Scientist: A lone cysteine sits in the middle of the site on our target, a bacterial DUF3791 domain-containing protein. The binder is an antibody Fv.

The target sequence is: MNANPILLQKKYARVIEAFAQKAGLTLDNALDYFYHSEVYRLVREGVSDMHCMSDAYLADELMEEYQNG

The starting design is: VH: QVQLQQSGPELVRPGASVKISCKASGYDITDDAVNWVKQRPGQGLEWIGWIYEGLGDIKYNEKFKGKATLTVDKSSSTAFMQLSSLTSEDSAVYFCATKLGGSLAYWGQGTTVTVSS VL: DIVMTQAAFSNPVTLGTSASISCRSSKSFSSSLSLRFFYWYLQRPGQSPQLLIYRASERASGVPDRFSGSGSGTDFALRISRVEAEDVGVYYCGQNLVSPYTFGTGTKLELK

The predicted pose of the binder on its target:
Amino acid sequence: MNANPILLQKKYARVIEAFAQKAGLTLDNALDYFYHSEVYRLVREGVSDMHCMSDAYLADELMEEYQNG
Amino acid sequence: QVQLQQSGPELVRPGASVKISCKASGYDITDDAVNWVKQRPGQGLEWIGWIYEGLGDIKYNEKFKGKATLTVDKSSSTAFMQLSSLTSEDSAVYFCATKLGGSLAYWGQGTTVTVSS
Amino acid sequence: DIVMTQAAFSNPVTLGTSASISCRSSKSFSSSLSLRFFYWYLQRPGQSPQLLIYRASERASGVPDRFSGSGSGTDFALRISRVEAEDVGVYYCGQNLVSPYTFGTGTKLELK
Repeated sequence: MNANPILLQKKYARVIEAFAQKAGLTLDNALDYFYHSEVYRLVREGVSDMHCMSDAYLADELMEEYQNG
Repeated sequence: QVQLQQSGPELVRPGASVKISCKASGYDITDDAVNWVKQRPGQGLEWIGWIYEGLGDIKYNEKFKGKATLTVDKSSSTAFMQLSSLTSEDSAVYFCATKLGGSLAYWGQGTTVTVSS
Repeated sequence: DIVMTQAAFSNPVTLGTSASISCRSSKSFSSSLSLRFFYWYLQRPGQSPQLLIYRASERASGVPDRFSGSGSGTDFALRISRVEAEDVGVYYCGQNLVSPYTFGTGTKLELK
């Protein structure tokens, strides 16, 4: 991963916001959930270049994890 | 509705360069990586690389470094692939495709490049 | 690089019967994580590839339920029940777990 770190942090914020809206969570709870999620771990570790997937895709993956977990 | 519309067929001479376009509609082209795939006549699929303008990131298959150059023009919502120093080995159909849905679910129609002397 | 090998041709099938297409991978996809990034595609004559199966076994939107994917580790299969004329084409397995992303060698489905 050679992504711009500022742009990457902004991407995470957009994903967290989209997830919060889908799940009916506060931003604080959605942020806490995201940074402890498997989705975040996979993105951070560069699995499947997941950082390159859309904000909507990542929010949906996070929602699926949330519903199953 | 996500669509990828590619430029038309190209007939080019050995040693020249060609630039193929892939116009995205139905989404913001900076939202995910645009992938490029090569298919030689009667053969399988070979991944060339991706460009993700939204994070300023690019990745190439090592086999295509120096052959392919990927760019995006945000203002026209268009991804480009330039192929340089063309040989008969470069005669193929080239596809653009997105990881918008996590997989290569949305593909352009393909652009045929024919390299002939 | 992950190499995925398929037979070039399926056994020819009669319309309305079942077909099975195999894919063997040089890397094991045995974890739930790695299976998420295993796919099947159909390329009909003169067309671009179409995603059929993702996560090794899940059908993409609009794909009929007669298509099913299975397998883990190094051996994967795509099963097509009640084969129709529109199913003719070349089937590719694919992975984007690691770069370079790779596709199987392709299997052409033939009708008798």

How does the antibody meet that cysteine?

Colleague: VH Ala33 makes a backbone hydrogen bond with target Cys52, while VH Trp50 and VH Tyr52 pack around it. Nearby, target Asp49 bonds with VH Trp50, VH Lys59 and VL Tyr101. Numbering is sequential along each chain, and residues without VH or VL belong to the target. All structures and effects on binding here are computational predictions, not measurements.

Scientist: What happens with VH Gly56→Asp + VH Gly101→His?

Colleague: This mutant is predicted to be beneficial and becomes the parent sequence. In CDR-H2, the glycine only grazes Asn2, and the aspartate extends that light contact to Asn4 and Leu7. In CDR-H3, the histidine brushes Tyr57, as the glycine does. Such faint contacts don't explain the gain, and neither substitution can be credited alone.

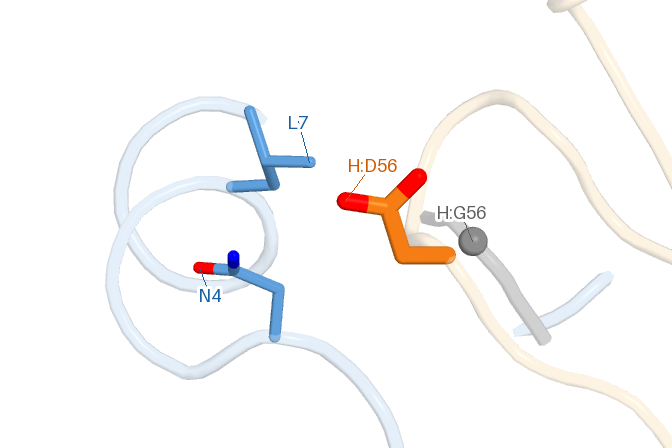
VH Gly56→Asp beside target Asn4 and Leu7, with the old residue gray, the new one orange and the target's residues blue. Dashes in these pictures mark polar contacts in a single prediction; the discussion ignores those that don't recur across predictions.

Scientist: And VH Leu55→Ala?

Colleague: The predicted effect is positive, so the alanine is carried forward. Leucine at this CDR-H2 position lies against Ala3, Leu7, Leu8, Lys11 and His51. Alanine keeps only the Leu8 contact, along with the backbone hydrogen bond to Asn4. Meanwhile VH Tyr52 gains packing against Lys11, and VL Phe37 trades Met50 for Val47. A smaller side chain may let its neighbours settle, and the leucine's bulk appears dispensable.

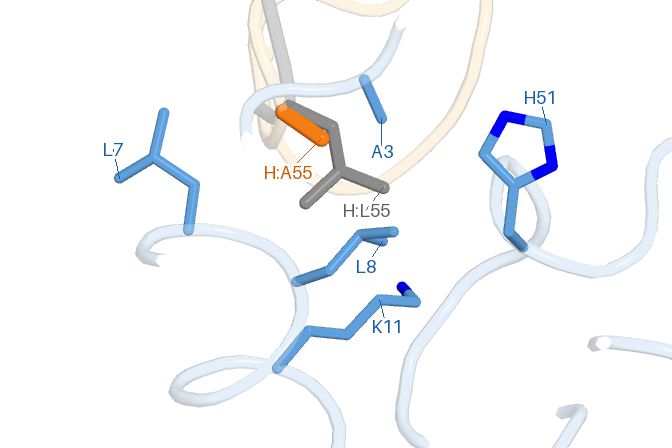
VH Leu55→Ala with target Ala3, Leu7, Leu8, Lys11 and His51.

Scientist: How about VH Trp50→Phe + VL Ser99→Glu?

Colleague: That pair is predicted to be deleterious, and the parent sequence stays. Phenylalanine still touches Asp49 and Cys52, but it lacks the indole NH that bonds to Asp49, and it loses His51. In CDR-L3, glutamate replaces a glancing serine contact with a negative charge close to Asp49. VH Asp57 also loses its hold on Asn2. Either substitution could be responsible, since both make the surroundings less suitable for the target's carboxylate.

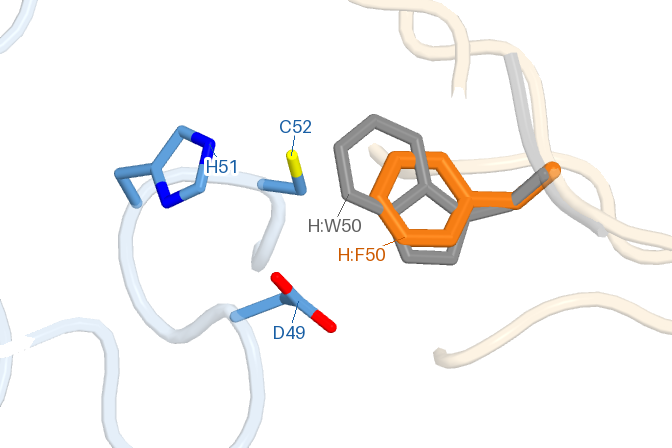
VH Trp50→Phe with target Asp49, His51 and Cys52.

Scientist: What does VH Asp31→Tyr + VH Asp57→Gln do?

Colleague: Its predicted effect is strongly negative, so neither is kept. VH Asp57, in CDR-H2, rests against Asn2 and Ala3 and hydrogen bonds to His51 and the Asn2 backbone. The longer, uncharged glutamine retains most of this but bonds to the Met1 backbone instead of Asn2. The CDR-H1 tyrosine, like the aspartate it replaces, only skims Cys52 through Asp55. Elsewhere, VH Tyr52 loses His51 and VH Leu100 loses its backbone bond to Ser54. Charge or reach at VH position 57 may matter, though this pair doesn't isolate it.

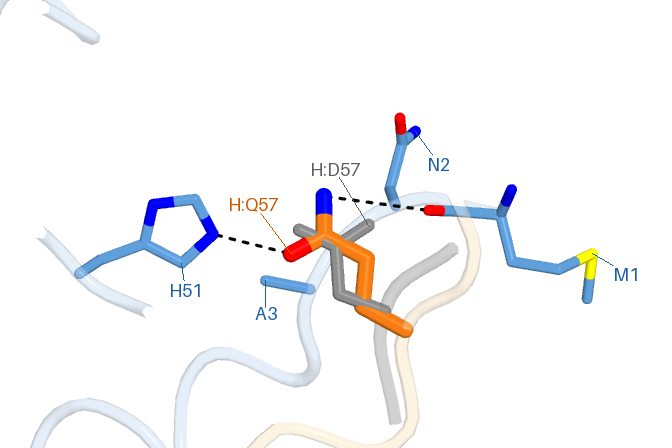
VH Asp57→Gln with target Met1, Asn2, Ala3 and His51.

Scientist: And VH Asp31→Tyr + VH Asp57→Asn?

Colleague: This mutant is also predicted to be strongly deleterious and is set aside. Asparagine is about the size of aspartate, yet it loses Asn2, Ala3 and His51 and merely grazes Cys52. The antibody shifts on the target, with the tyrosine now against Ala56, Tyr57 and Asp60 and bonding to Ser54 and Asp60. VH Ala33 loses both its packing and its backbone bond with Cys52. The new contacts apparently cannot make up for the original anchors.

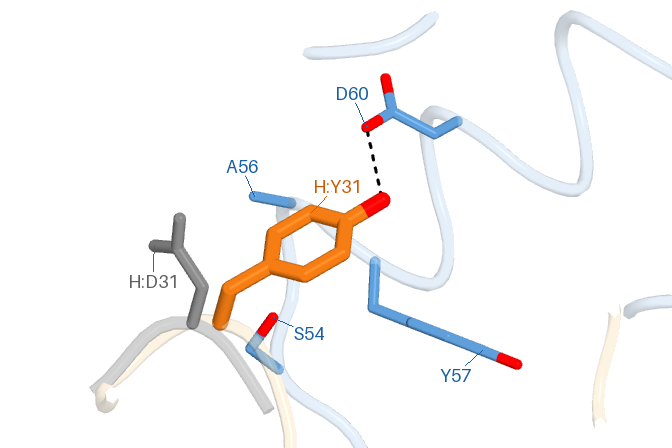
VH Asp31→Tyr with target Ser54, Ala56, Tyr57 and Asp60, the old binder overlaid on the new pose.

Scientist: What about VH Asp32→Gln + VH Lys99→Tyr + VL Ser31→Asp?

Colleague: Together they are predicted to be beneficial, and all three enter the parent sequence. The CDR-H3 lysine touches Met53 and bonds to the Ser48 backbone. Tyrosine gives up that bond and lies against both Cys52 and Met53. The CDR-H1 glutamine keeps the aspartate's contacts with Met53 and Ser54, while VL position 31 has no stable contact either way.

Around them, VH Asp31 settles against Ser54, close to the like charge of Asp55, and VL Phe37 returns from Val47 to Met50. VH Leu100 and VL Asn96 each lose a hydrogen bond. An aromatic ring suits two sulfur-containing side chains and may outweigh those losses, but the gain belongs to the trio.

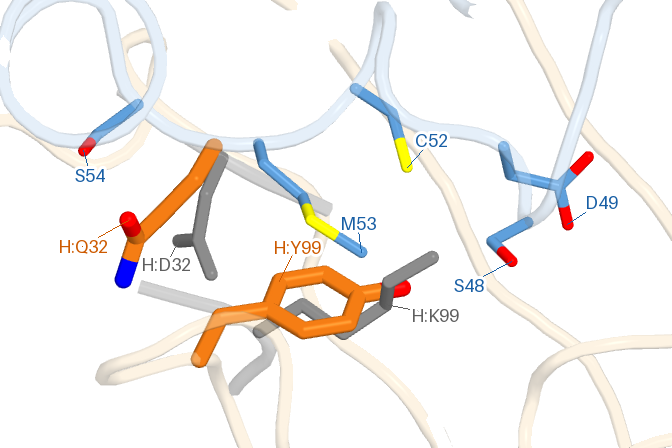
VH Lys99→Tyr + VH Asp32→Gln with target Ser48, Asp49, Cys52, Met53 and Ser54.

Scientist: How does VH His101→Tyr + VL Phe37→Val fare?

Colleague: It is predicted to be neutral, leaving the parent sequence unchanged. Either ring at VH position 101 only brushes Tyr57. In CDR-L1, valine gives up the phenylalanine's packing against Ser48 and Met50 and scarcely reaches Ser48. However, VL Arg36 gains a salt bridge to Glu64 and VL Tyr101 packs against Asp49, which may compensate.

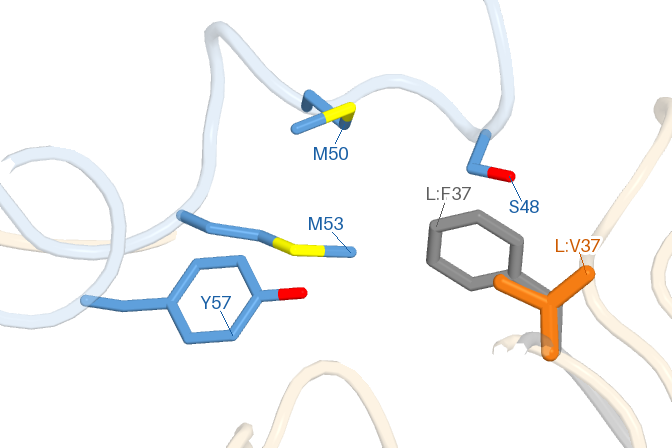
VL Phe37→Val with target Ser48, Met50, Met53 and Tyr57.

Scientist: And VH Ala55→Leu + VL Phe29→Leu + VL Leu97→Tyr?

Colleague: Predicted binding hardly changes, so these are not adopted. The restored VH leucine regains Ala3, Leu7, Leu8, Lys11 and His51, while VH Tyr52 loses its packing against Lys11. VL position 29 makes no lasting contact with either side chain. In CDR-L3, the tyrosine turns a faint contact into a backbone hydrogen bond to Ser48, but VL Asn96 loses its own. This looks like an exchange of contacts with no net benefit.

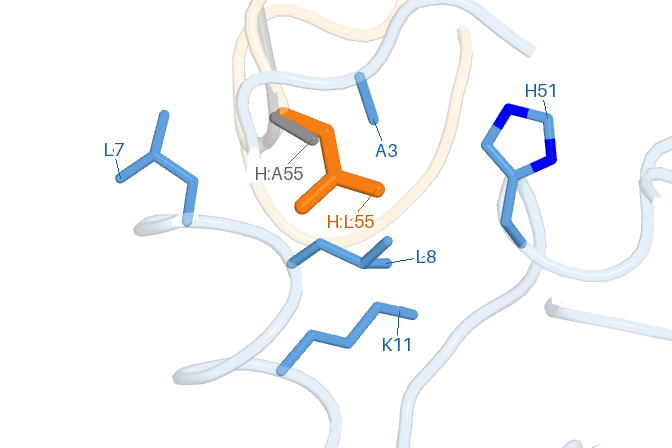
VH Ala55→Leu with target Ala3, Leu7, Leu8, Lys11 and His51.

Scientist: What comes of VL Arg55→His + VL Leu97→Lys?

Colleague: The predicted effect is neutral, and the parent sequence stands. The CDR-L2 arginine forms salt bridges with Glu61 and Glu64, both lost with the shorter, mostly uncharged histidine. Where leucine only skims Val47 and Ser48, the lysine's backbone bonds to that of Ser48. VL Asn96 and VL Tyr101 gain bonds to Ser48 too. Either these offset the salt bridges, or the bridges contribute little.

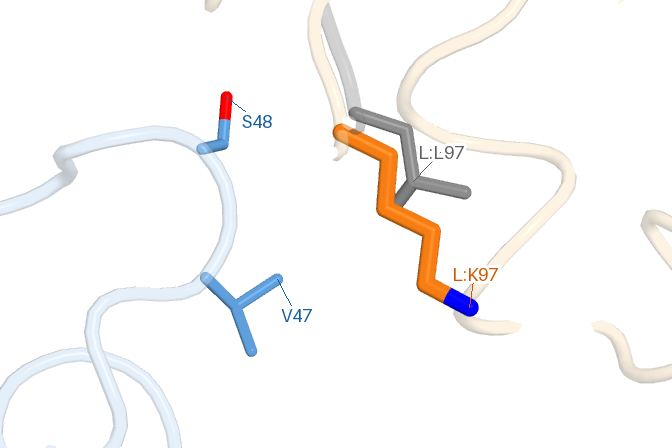
VL Leu97→Lys with target Val47 and Ser48.

Scientist: What about VH Asp31→Glu + VH Gly102→Ser?

Colleague: This pair is predicted to be neutral as well and is not kept. The aspartate touches Ser54 and bonds to the Asp55 backbone, despite their like charges. Glutamate leaves only light contact, perhaps shedding some repulsion along with the bond. In CDR-H3, serine packs against Met53 and Tyr57, which glycine hardly reaches. VH His101 also gains packing against Tyr57, while VL Arg55 loses its bridge to Glu64.

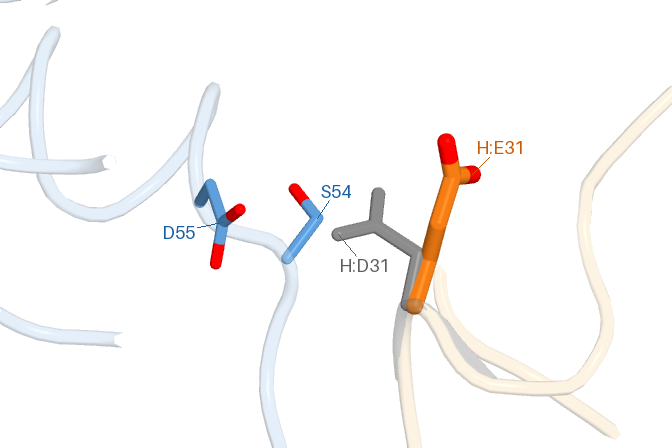
VH Asp31→Glu with target Ser54 and Asp55.

Scientist: And VH Asp56→Glu alone?

Colleague: No real change in binding is predicted, so aspartate stays. Both side chains lie against Leu7, and the longer glutamate adds a hydrogen bond to Asn4. That bond may only repay the cost of ordering a flexible side chain and displacing water.

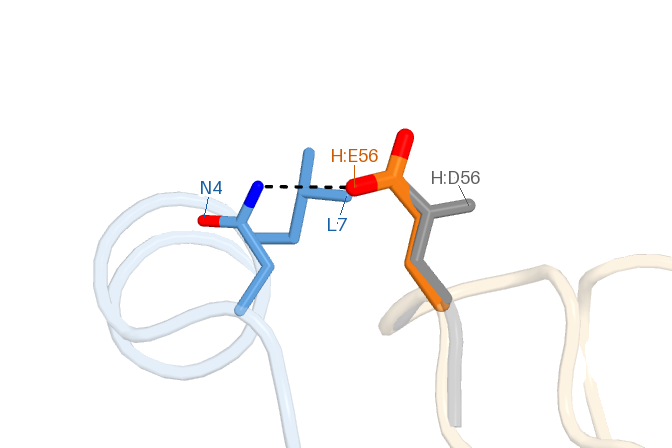
VH Asp56→Glu with target Asn4 and Leu7.

Scientist: What does VH Asp57→Asn + VL Arg36→His + VL Phe37→Tyr give?

Colleague: A large negative effect is predicted, and the mutant is dropped. Asparagine retains only the Ala3 contact, losing the bonds to Asn2 and His51, and neighbouring VH Asp56 comes off Leu7. In CDR-L1, histidine replaces the salt bridge to Glu61 with a hydrogen bond. The tyrosine keeps Ser48, swaps Met50 for Met53 and bonds to Tyr57. I suspect the loss of VH Asp57, given the earlier mutants there, although the VL substitutions may contribute.

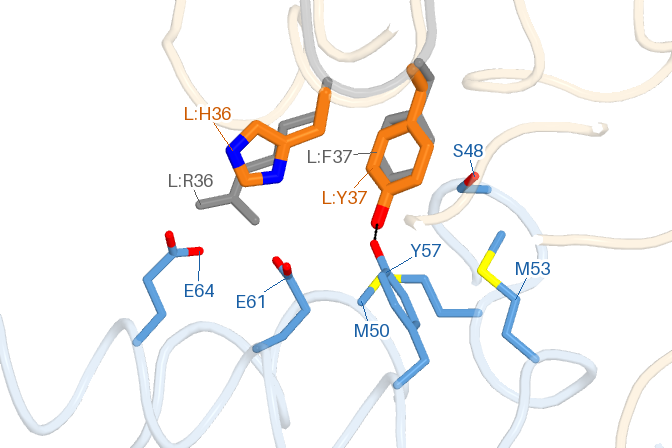
VL Phe37→Tyr + VL Arg36→His with target Ser48, Met50, Met53, Tyr57, Glu61 and Glu64.

Scientist: How about VH Gly102→Ile + VL Arg36→Asn?

Colleague: They are predicted to be deleterious, so the parent sequence holds. Isoleucine adds packing against Met53 and Tyr57, but VH Tyr99 loses Cys52 and Met53. The short asparagine gives up the Glu61 salt bridge and finds no stable partner. A branched side chain may crowd CDR-H3 in a way that serine does not, but that can't be separated from the lost charge.

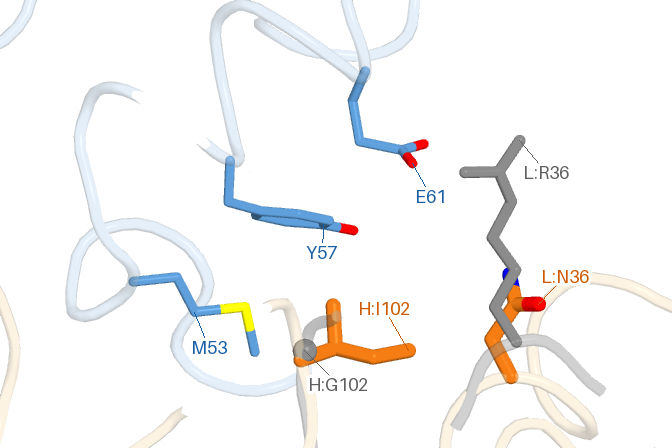
VH Gly102→Ile + VL Arg36→Asn with target Met53, Tyr57 and Glu61.

Scientist: And VH Ala55→Leu + VL Arg36→His?

Colleague: Here the prediction is neutral, and neither is carried forward. Leucine again recovers its broad contact around Leu7, Leu8 and His51, and VH Tyr52 again loses packing against Lys11. Histidine only grazes Glu61, so that salt bridge seems dispensable in this setting. Since leucine returns in two neutral mutants, alanine's earlier advantage may depend on the surrounding sequence.

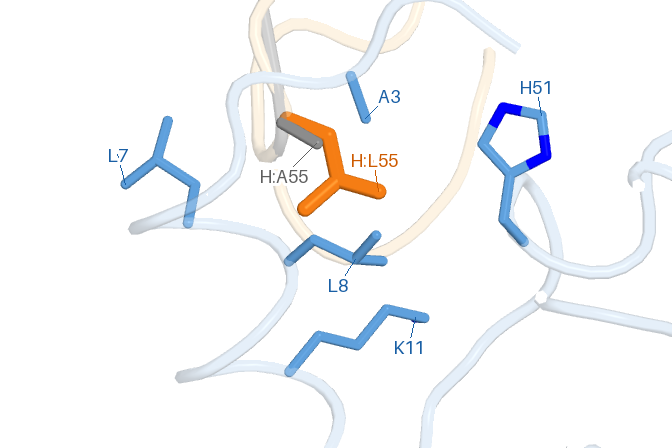
VH Ala55→Leu beside target Ala3, Leu7, Leu8, Lys11 and His51.

Scientist: What happens with VH Gln32→Asp + VH Tyr52→Asn + VH Asp57→Val?

Colleague: This mutant is predicted to be strongly deleterious and is not adopted. It cannot be placed reliably on the target, so its contacts are unknown. VH position 32, beside Met53 and Ser54, simply reverts to its starting residue. Asparagine removes the ring that meets Lys11, His51 and Cys52, and valine's side chain cannot hydrogen bond to Asn2 or His51. Losing both CDR-H2 anchors is a plausible cause.

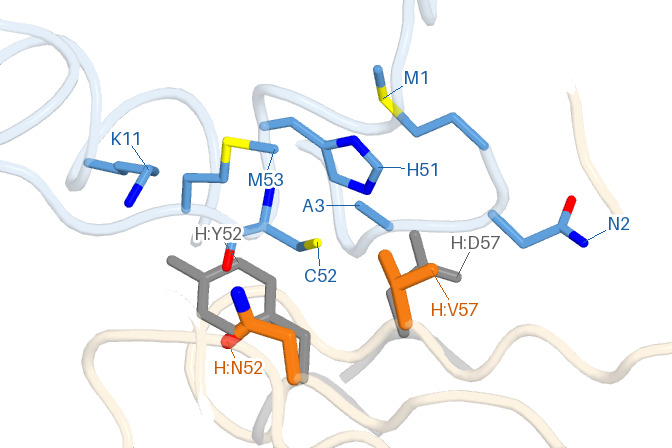
VH Asp57→Val + VH Tyr52→Asn overlaid on the parent's pose, with target Met1, Asn2, Ala3, Lys11, His51, Cys52 and Met53.

Scientist: Which design is best overall?

Colleague: The one carrying VH Asp32→Gln + VH Leu55→Ala + VH Gly56→Asp + VH Lys99→Tyr + VH Gly101→His + VL Ser31→Asp. Its predicted binding is far better than the starting design's, and its interface is modelled with confidence.

Its sequence is: VH: QVQLQQSGPELVRPGASVKISCKASGYDITDQAVNWVKQRPGQGLEWIGWIYEGADDIKYNEKFKGKATLTVDKSSSTAFMQLSSLTSEDSAVYFCATYLHGSLAYWGQGTTVTVSS VL: DIVMTQAAFSNPVTLGTSASISCRSSKSFSDSLSLRFFYWYLQRPGQSPQLLIYRASERASGVPDRFSGSGSGTDFALRISRVEAEDVGVYYCGQNLVSPYTFGTGTKLELK

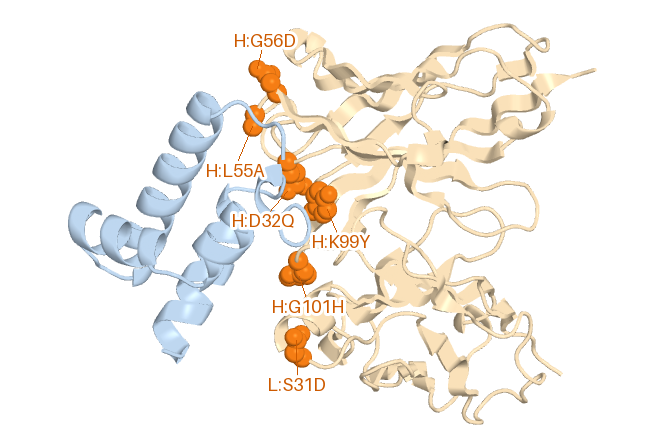
The whole final complex, with the target pale blue, the binder pale orange and side chains that differ from the start as orange spheres.

Scientist: So what does this target want from a binder?

Colleague: The predictions favor aromatic side chains at VH positions 50, 52 and 99 around His51, Cys52 and Met53, with the VH Ala33 backbone bonded to Cys52. They favor hydrogen bond donors and positive charge around Asp49, supplied by VH Trp50, VH Lys59 and VL Tyr101. By the target's N terminus, they favor aspartate at VH position 57: every mutant replacing it fares far worse, though none changes it alone. Alanine is enough at VH position 55, and either acidic residue fits at VH position 56.

The VL contacts with Met50, Glu61 and Glu64 look more adaptable. Judging from the combined substitutions, the things to avoid are an acid beside Asp49, loss of the tryptophan's hydrogen bond, tyrosine at VH position 31 and bulk at VH position 102. Added contacts at the edge bring no predicted gain when the grip around Cys52 loosens.